# A nanobody against a Sedimentibacter anti-sigma factor

The target is an anti-sigma regulatory factor (Ser/Thr protein kinase) from Sedimentibacter, or possibly one domain of it: MTENFLKRYSFNIAANDFINAGKASSAIKGNLKSMGINAHIVRRIAIISYEAEINIVIHSLGGQLHCDLYHDRIVITSNDVGPGINDIEMAMTEGFSTAPESVRELGFGAGMGLPNMKKYSDDFKITSGSNGTEIVITIFL

The starting binder is a nanobody: QVQLVESGGALVQPGGSLRLSCAASGFTISTSILRWYRQAPGKEREWVAGMAAETGGTSYEDSVKGRFTISRDDARNTVYLQMNSLKPEDTAVYYCNVWSNGNYWGQGTQVTVSS

Folding the sequences together gives this model.
């Protein structure tokens, strides 16, 4: 399914690249601000894109993050090469903690990445398997 | 026009090797997510290997680990699947998939492993 976006920002995200983690989401935030996108929308996208970026760094073997600007919406897409999410329903449980993982240097609010992406989105779609995880998030302007 | 064309499929004896190629036109693979899938007769398409091209991360389905290698040649804009120690259960149509500006599929190339 193809639609013409007005602008695309694309970022390749390396697994375990903690030095550069957050740079893609910061660039998305800055670009949208410079285009005059509403501050509330920019803040939601900053949260969503950061969580998506960190998912690729921490839980995948590498992938891409896209931010597509359309006339009436912004679409954030992440796609990675694996290994996938074993239990999407569990991972979507707000407040559910896999505490052992939260104490690592990776210590982002354990179990809050996917719930936060859904919470701040107008539409949230996720597909995951051993071939990787794809997340597609829509925010209406 | 965006196009993916697979080639290199052949009839091979068990234990043999093949290299599949997937030539891309209309977009650049060097910043794409690259995957190979296969579909045996009467079965659903299954994932075989993946690569985050620019960052170099690779992944493989368990049954092919150590035998298959995904790679690319940026100058030729081509994805490869090197298949070694082939087994009859590797018999399938192999498909190249590239996720980039869109999600693109080739038409497939037949690999048959038979004694």
């Amino acid at each position: 399914m193809t639609e013409n976006f007005l602008k695309r920002y694309s970022f390749n995200i390396a697994a375990n690249d903690f030095i550069n983690a957050g740079k893609a989401s910061s660039a998305i935030k800055g670009n949208l601000k410079s285009m005059g996108i509403n501050a509330h929308i920019v803040r939601r996208i900053a949260i969503i894109s950061y969580e998506a970026e960190i998912n690729i760094v921490i839980h995948s073997l590498g992938g891409q993050l896209h931010c597509d600007l359309y006339h009436d919406r912004i679409v954030i897409t992440s796609n990675d090469v694996g290994p996938g999410i074993n239990d999407i329903e569990m991972a979507m449980t707000e407040g559910f903690s896999t505490a052992p993982e939260s104490v690592r240097e990776l210590g982002f609010g354990a179990g809050m990445g996917l719930p936060n992406m859904k919470k701040y989105s107008d539409d949230f779609k996720i597909t995951s398997g051993s071939n990787g995880t794809e997340i597609v998030i829509t925010i209406f302007l | 026009q965006v196009q993916l064309v697979e080639s290199g499929g052949a009839l091979v004896q068990p234990g043999g090797s093949l290299r599949l190629s997937c030539a891309a036109s209309g977009f650049t693979i060097s910043t794409s997510i690259l995957r190979w899938y296969r579909q045996a007769p009467g079965k659903e398409r299954e994932w075989v290997a993946g690569m985050a091209a620019e960052t170099g991360g690779t992944s493989y389905e368990d049954s092919v680990k150590g035998r298959f290698t995904i790679s690319r040649d940026d100058a030729r804009n081509t994805v490869y699947l090197q298949m070694n120690s082939l087994k009859p259960e590797d018999t399938a149509v192999y498909y190249c998939n590239v996720w980039s500006n869109g999600n693109y599929w080739g038409q497939g190339t037949q690999v048959t492993v038979s004694s």

The target site spans strand residues, including R8, N12, Q64, H66, D68, T77, N79, D80 and E134, and loop residues, including A14, L61, V81, S130 and N131. Numbering is sequential along each chain rather than by an antibody scheme.

All structures, and all verdicts on binding, are computed rather than measured. Each round makes substitutions in the incumbent, the best binder so far.

## The strand face and neighboring loops

Problem: In round 1, how does the starting binder respond to G57A in CDR2 with W99R in CDR3?

Solution: The result is a large predicted loss, with no reliable binding pose. Binder W99 lay across target Q64, H66, T77 and N79 and hydrogen-bonded to E134, while binder G57 only grazed target L61 and V81. Arginine could in principle pair with E134 but lacks the broad indole ring. Either substitution may be responsible.

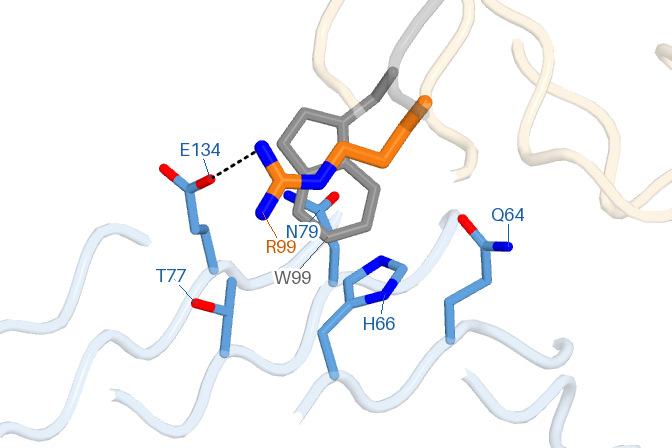
W99R beside target Q64, H66, T77, N79 and E134, with the old side chain gray, the new one orange and target residues blue. In every panel, a dashed line is a polar contact in that particular model; the text counts only contacts that most of the models share.

Problem: Round 2 changes CDR2 with T58I and S59N. What happens?

Solution: Predicted binding is greatly improved, and this design becomes the incumbent. Binder S59 hydrogen-bonded to the backbone of target V81. N59 keeps that bond, also reaches the backbone of target S130 and rests against L61. Position 58 only brushes target L61 with either residue. The longer amide bridging target loops is the likelier explanation, though the pair is not separated.

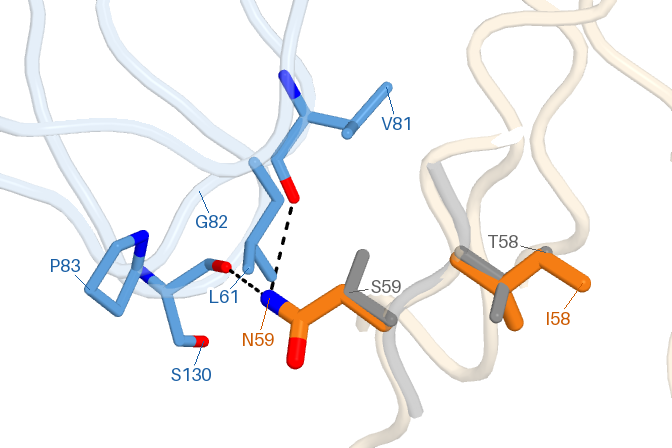
S59N and T58I with target L61, V81 and S130.

Problem: What follows in round 3 from I33T in CDR1 and T55Q in CDR2?

Solution: The variant scores far below the incumbent, and its placement is uncertain. Binder I33 packed against target Q64 and N79, and binder T55 against target N12 and A14. Smaller, polar threonine may underfill position 33, or glutamine may be too long for 55.

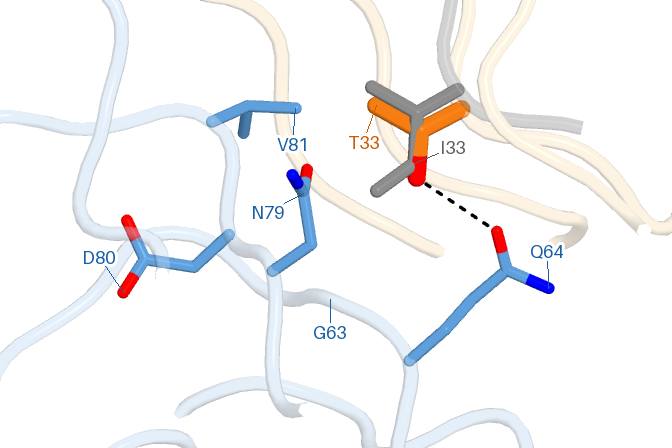
I33T among target G63, Q64, N79, D80 and V81.

Problem: Round 4 pairs G57L with N59H, both in CDR2. How does it compare?

Solution: Predicted binding is sharply reduced, and no trustworthy pose emerges. A histidine ring may not reproduce the bonds from binder N59 to the backbone of target V81 and S130. Leucine also adds bulk where glycine lay near target L61 and V81.

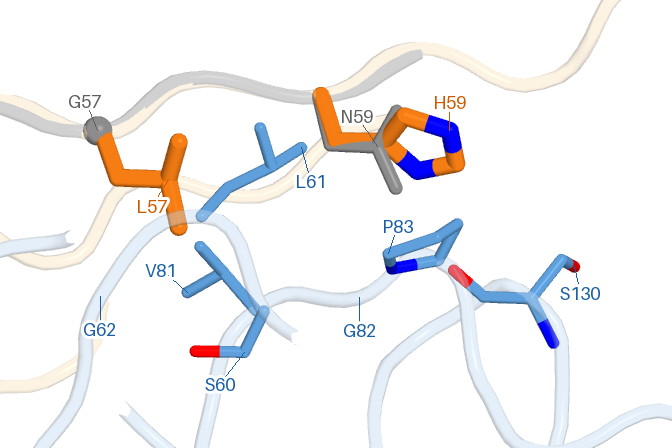
N59H and G57L laid onto the earlier design's pose, near target L61, V81 and S130.

Problem: How do A52K in CDR2 and S100Q in CDR3 fare in round 5?

Solution: They bring a large predicted loss and no dependable pose. Binder A52 sat against target V81, a nonpolar contact that probably leaves little room for a long, charged lysine. Binder S100 only skimmed target R8 and H66, which makes lysine the stronger suspect without proving the case.

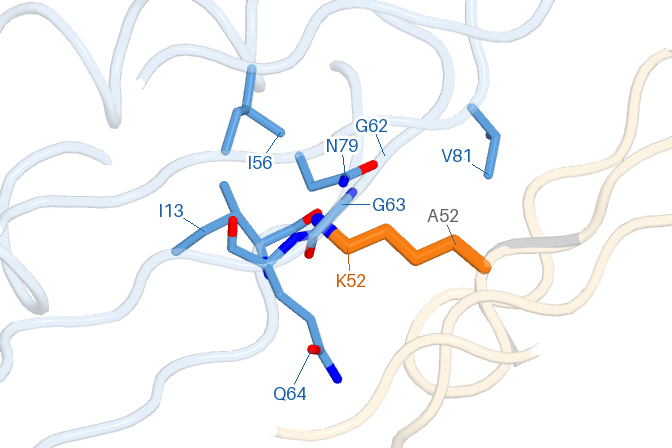
A52K laid onto the earlier design's pose, among target G62, G63, Q64 and V81.

Problem: Round 6 combines R35H in CDR1 with G57F in CDR2. What is the effect?

Solution: This pair scores far below the incumbent and cannot be placed reliably. Binder R35 hydrogen-bonded to target N79 and to the backbone of D80 and N131. Histidine is shorter, has fewer donors and seems unlikely to span that network. Phenylalanine may separately crowd the space near target L61.

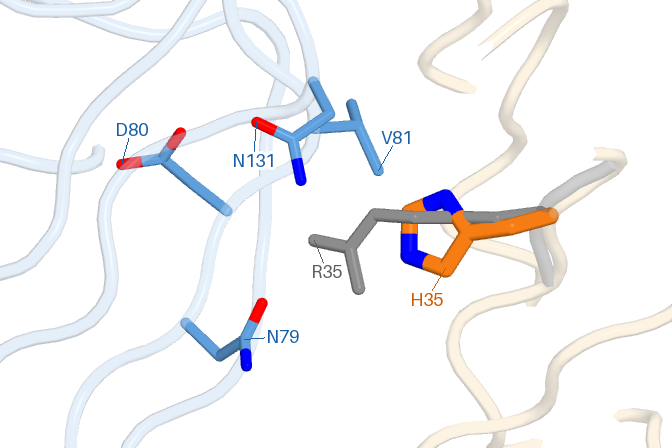
R35H laid onto the earlier design's pose, beside target N79, D80 and N131.

Problem: What do S32D in CDR1 and G57V in CDR2 do in round 7?

Solution: Predicted binding falls steeply, leaving the pose unresolved. Binder S32 had only marginal contact with target Q64, as did binder G57 with target L61 and V81, so lost contacts explain little. The new charge may be unwelcome, or CDR2 may need a backbone shape that glycine permits and branched valine resists.

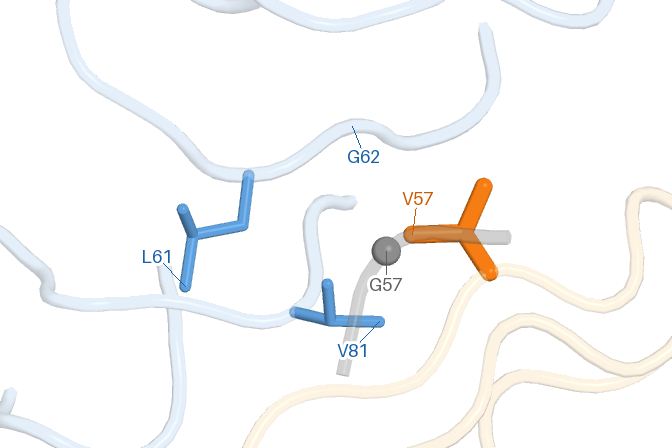
G57V near target L61, G62 and V81.

## The margins of the site

Problem: Round 8 introduces I58L in CDR2 and S100R in CDR3. Where does it rank?

Solution: It scores above the incumbent and replaces it. Binder L58 still just grazes target L61. Binder R100 brings a positive charge near target R8, normally unfavorable, while binder N101 gains packing against R8. A small shift in CDR3 might help, but the contacts do not clearly explain the gain or assign it to either substitution.

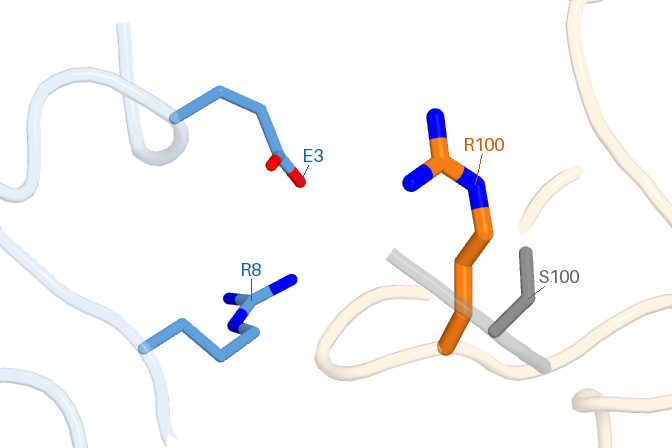
S100R with target E3 and R8.

## The patch around target N79 and the adjoining loops

Problem: In round 9, what comes of R35K in CDR1 with T55I in CDR2?

Solution: A large predicted loss results. Binder K35 keeps the bonds to the backbone of target D80 and N131 but loses arginine's bond to N79. Binder I55 retains packing on target N12 and A14 and adds G62. Binder W99 also gains contact with target S78, and binder R100 a backbone hydrogen bond with target H66. These additions do not rescue the design, suggesting that arginine's branched donor group matters beyond its charge, although I55 could contribute to the loss.

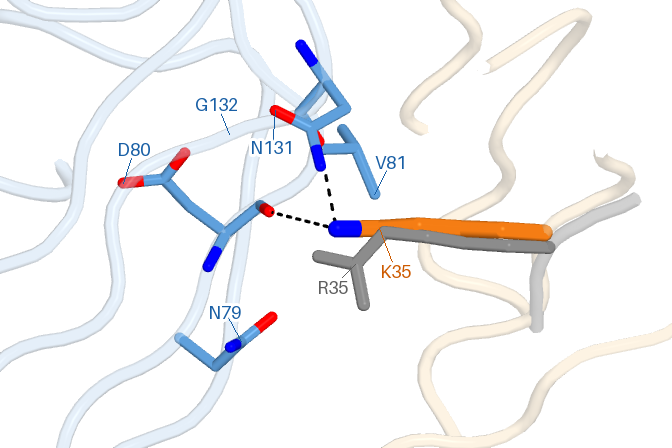
R35K beside target N79, D80 and N131.

Problem: Round 10 makes only I33L, in CDR1. Does the isomer make a difference?

Solution: Predicted binding is improved, and L33 is carried forward. Binder I33 packed on target G63, Q64 and N79, and leucine extends that contact to D80 and V81. Branching farther from the backbone apparently fits this patch better at the same size. Elsewhere, binder E54 takes over packing on target N12 from binder T55, and binder N101 gains contact with target H66.

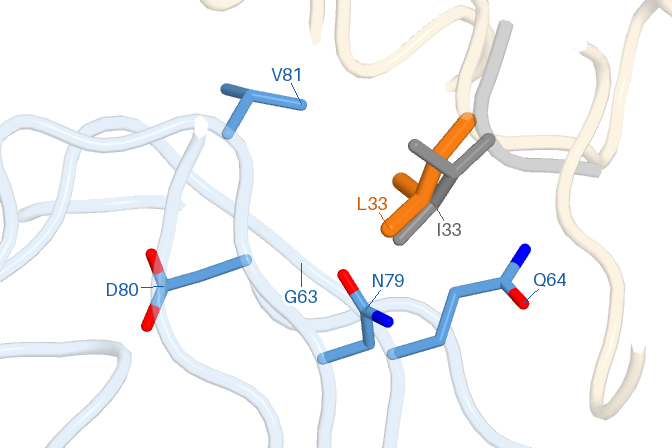
I33L among target G63, Q64, N79, D80 and V81.

Problem: How does round 11 turn out, with N59T in CDR2 and N101Q in CDR3?

Solution: Predicted binding is greatly reduced, with no credible pose. Threonine is probably too short to copy binder N59's bridge between target V81 and S130. Binder N101 packed on target R8 and H66 and hydrogen-bonded to D68, and glutamine's extra carbon could misplace the amide. Either change could account for the result.

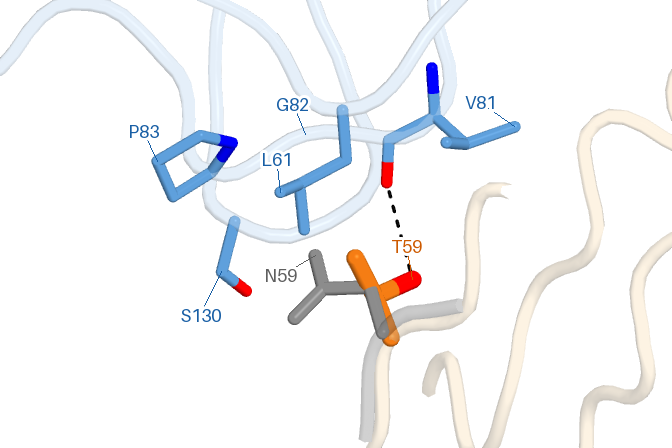
N59T near target L61, V81 and S130.

Problem: Round 12 places T55N and G57M in CDR2. What is the outcome?

Solution: The design scores far below the incumbent. Binder T55 packed on target A14, whereas N55 makes no lasting target contact, perhaps for want of threonine's methyl group. Binder M57 does pack on target L61. Even so, every design replacing G57 has fared badly, which points to a need for glycine, though each carried another substitution.

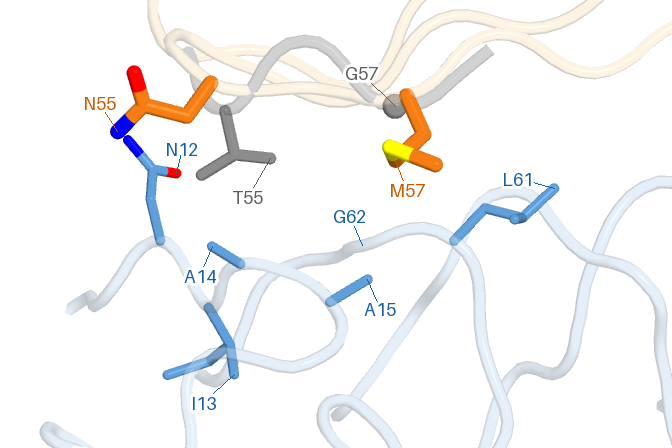
T55N and G57M with target N12, A14 and L61.

Problem: What does L33Y alone, in CDR1, do in round 13?

Solution: It causes a large predicted loss, and the binder has no reliable placement. Binder L33 fitted against target G63, Q64, N79, D80 and V81. Tyrosine's rigid ring is probably too large for that space, and its hydroxyl may lack a partner.

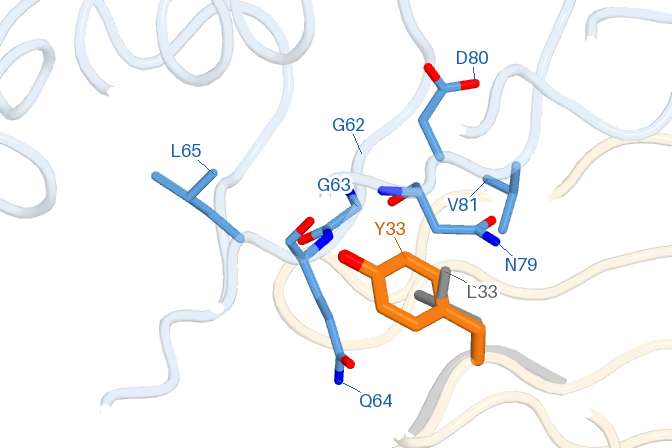
L33Y laid onto the earlier design's pose, among target G63, Q64, N79, D80 and V81.

Problem: Round 14 tests L33F at the same position. How does it fare?

Solution: Predicted binding is again heavily reduced, with the pose in doubt. Phenylalanine has no hydroxyl, so that group cannot be the whole explanation for tyrosine's result. The patch from target G63 to V81 appears to suit leucine's compact shape better than an aromatic ring.

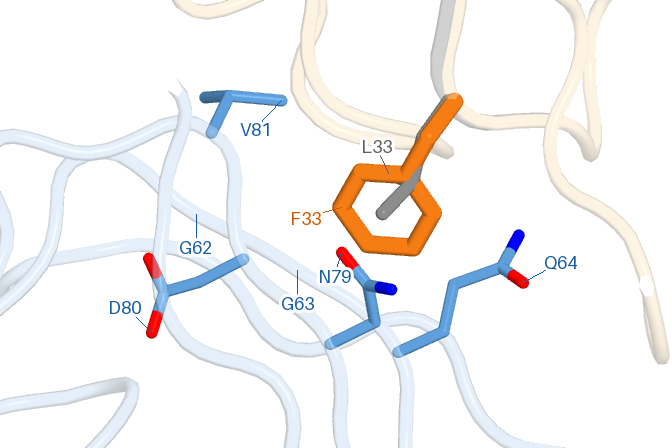
L33F laid onto the earlier design's pose, among target G63, Q64, N79, D80 and V81.

## The rim near target Q64 and L61

Problem: In round 15, what is the effect of S32Q in CDR1 with L58Y in CDR2?

Solution: The pair gives a large predicted loss. Binder position 32 still only brushes target Q64, and position 58 target L61. However, packing disappears between binder E54 and target N12, binder W99 and target Q64, and binder N101 and target H66. The larger side chains may shift the loops indirectly, though their own contacts do not show how.

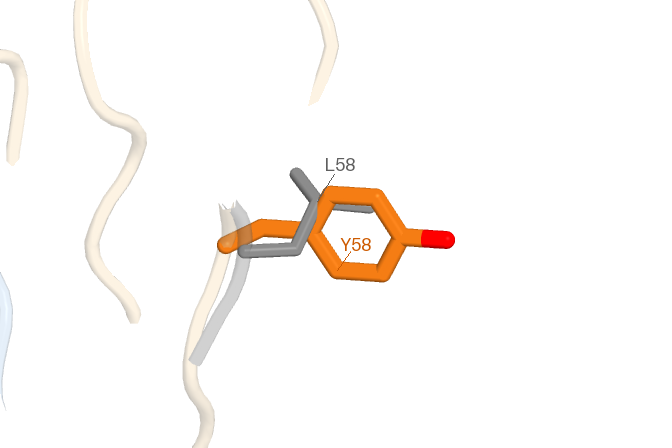
Close-up of L58Y, with no target residue near enough to be drawn.

## What this target wants

The best design comes from round 10, carries I33L, T58L, S59N and S100R, and scores far above the start with a confidently predicted interface: QVQLVESGGALVQPGGSLRLSCAASGFTISTSLLRWYRQAPGKEREWVAGMAAETGGLNYEDSVKGRFTISRDDARNTVYLQMNSLKPEDTAVYYCNVWRNGNYWGQGTQVTVSS

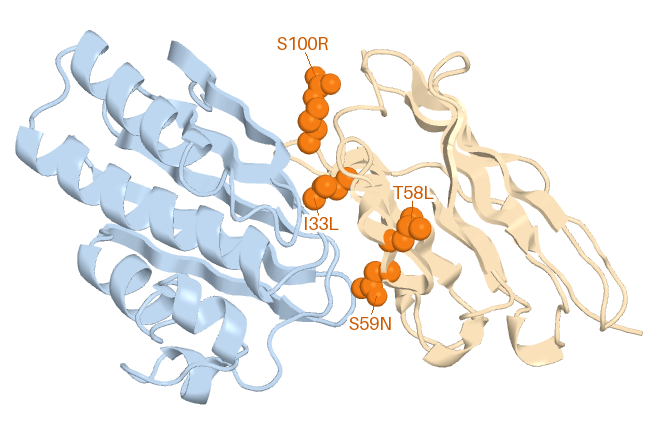
The final complex, with the target pale blue, the binder pale orange and side chains that differ from the start as orange spheres.

The predictions favor leucine at binder position 33, fitted against target G63, Q64 and N79 to V81, the only position tested in isolation. They also favor well-placed hydrogen-bonding groups: binder R35 for target N79 and the backbone of D80 and N131, binder N59 for the backbone of V81 and S130, and binder N101 for D68. Binder W99 supplies a broad ring across the target's strands.

Binder T31, E54 and framework residues Y37 and W47 support the modelled interface but were never varied. L58 and R100 are retained without a clear individual role.

The predictions argue against aromatic rings at binder position 33. More tentatively, because the evidence comes from paired substitutions, they favor keeping A52 small, T55 against target A14 and G57 as glycine, and they disfavor even similar replacements for R35, N59 or N101. Light contact with the target is no assurance that a position can take a larger side chain.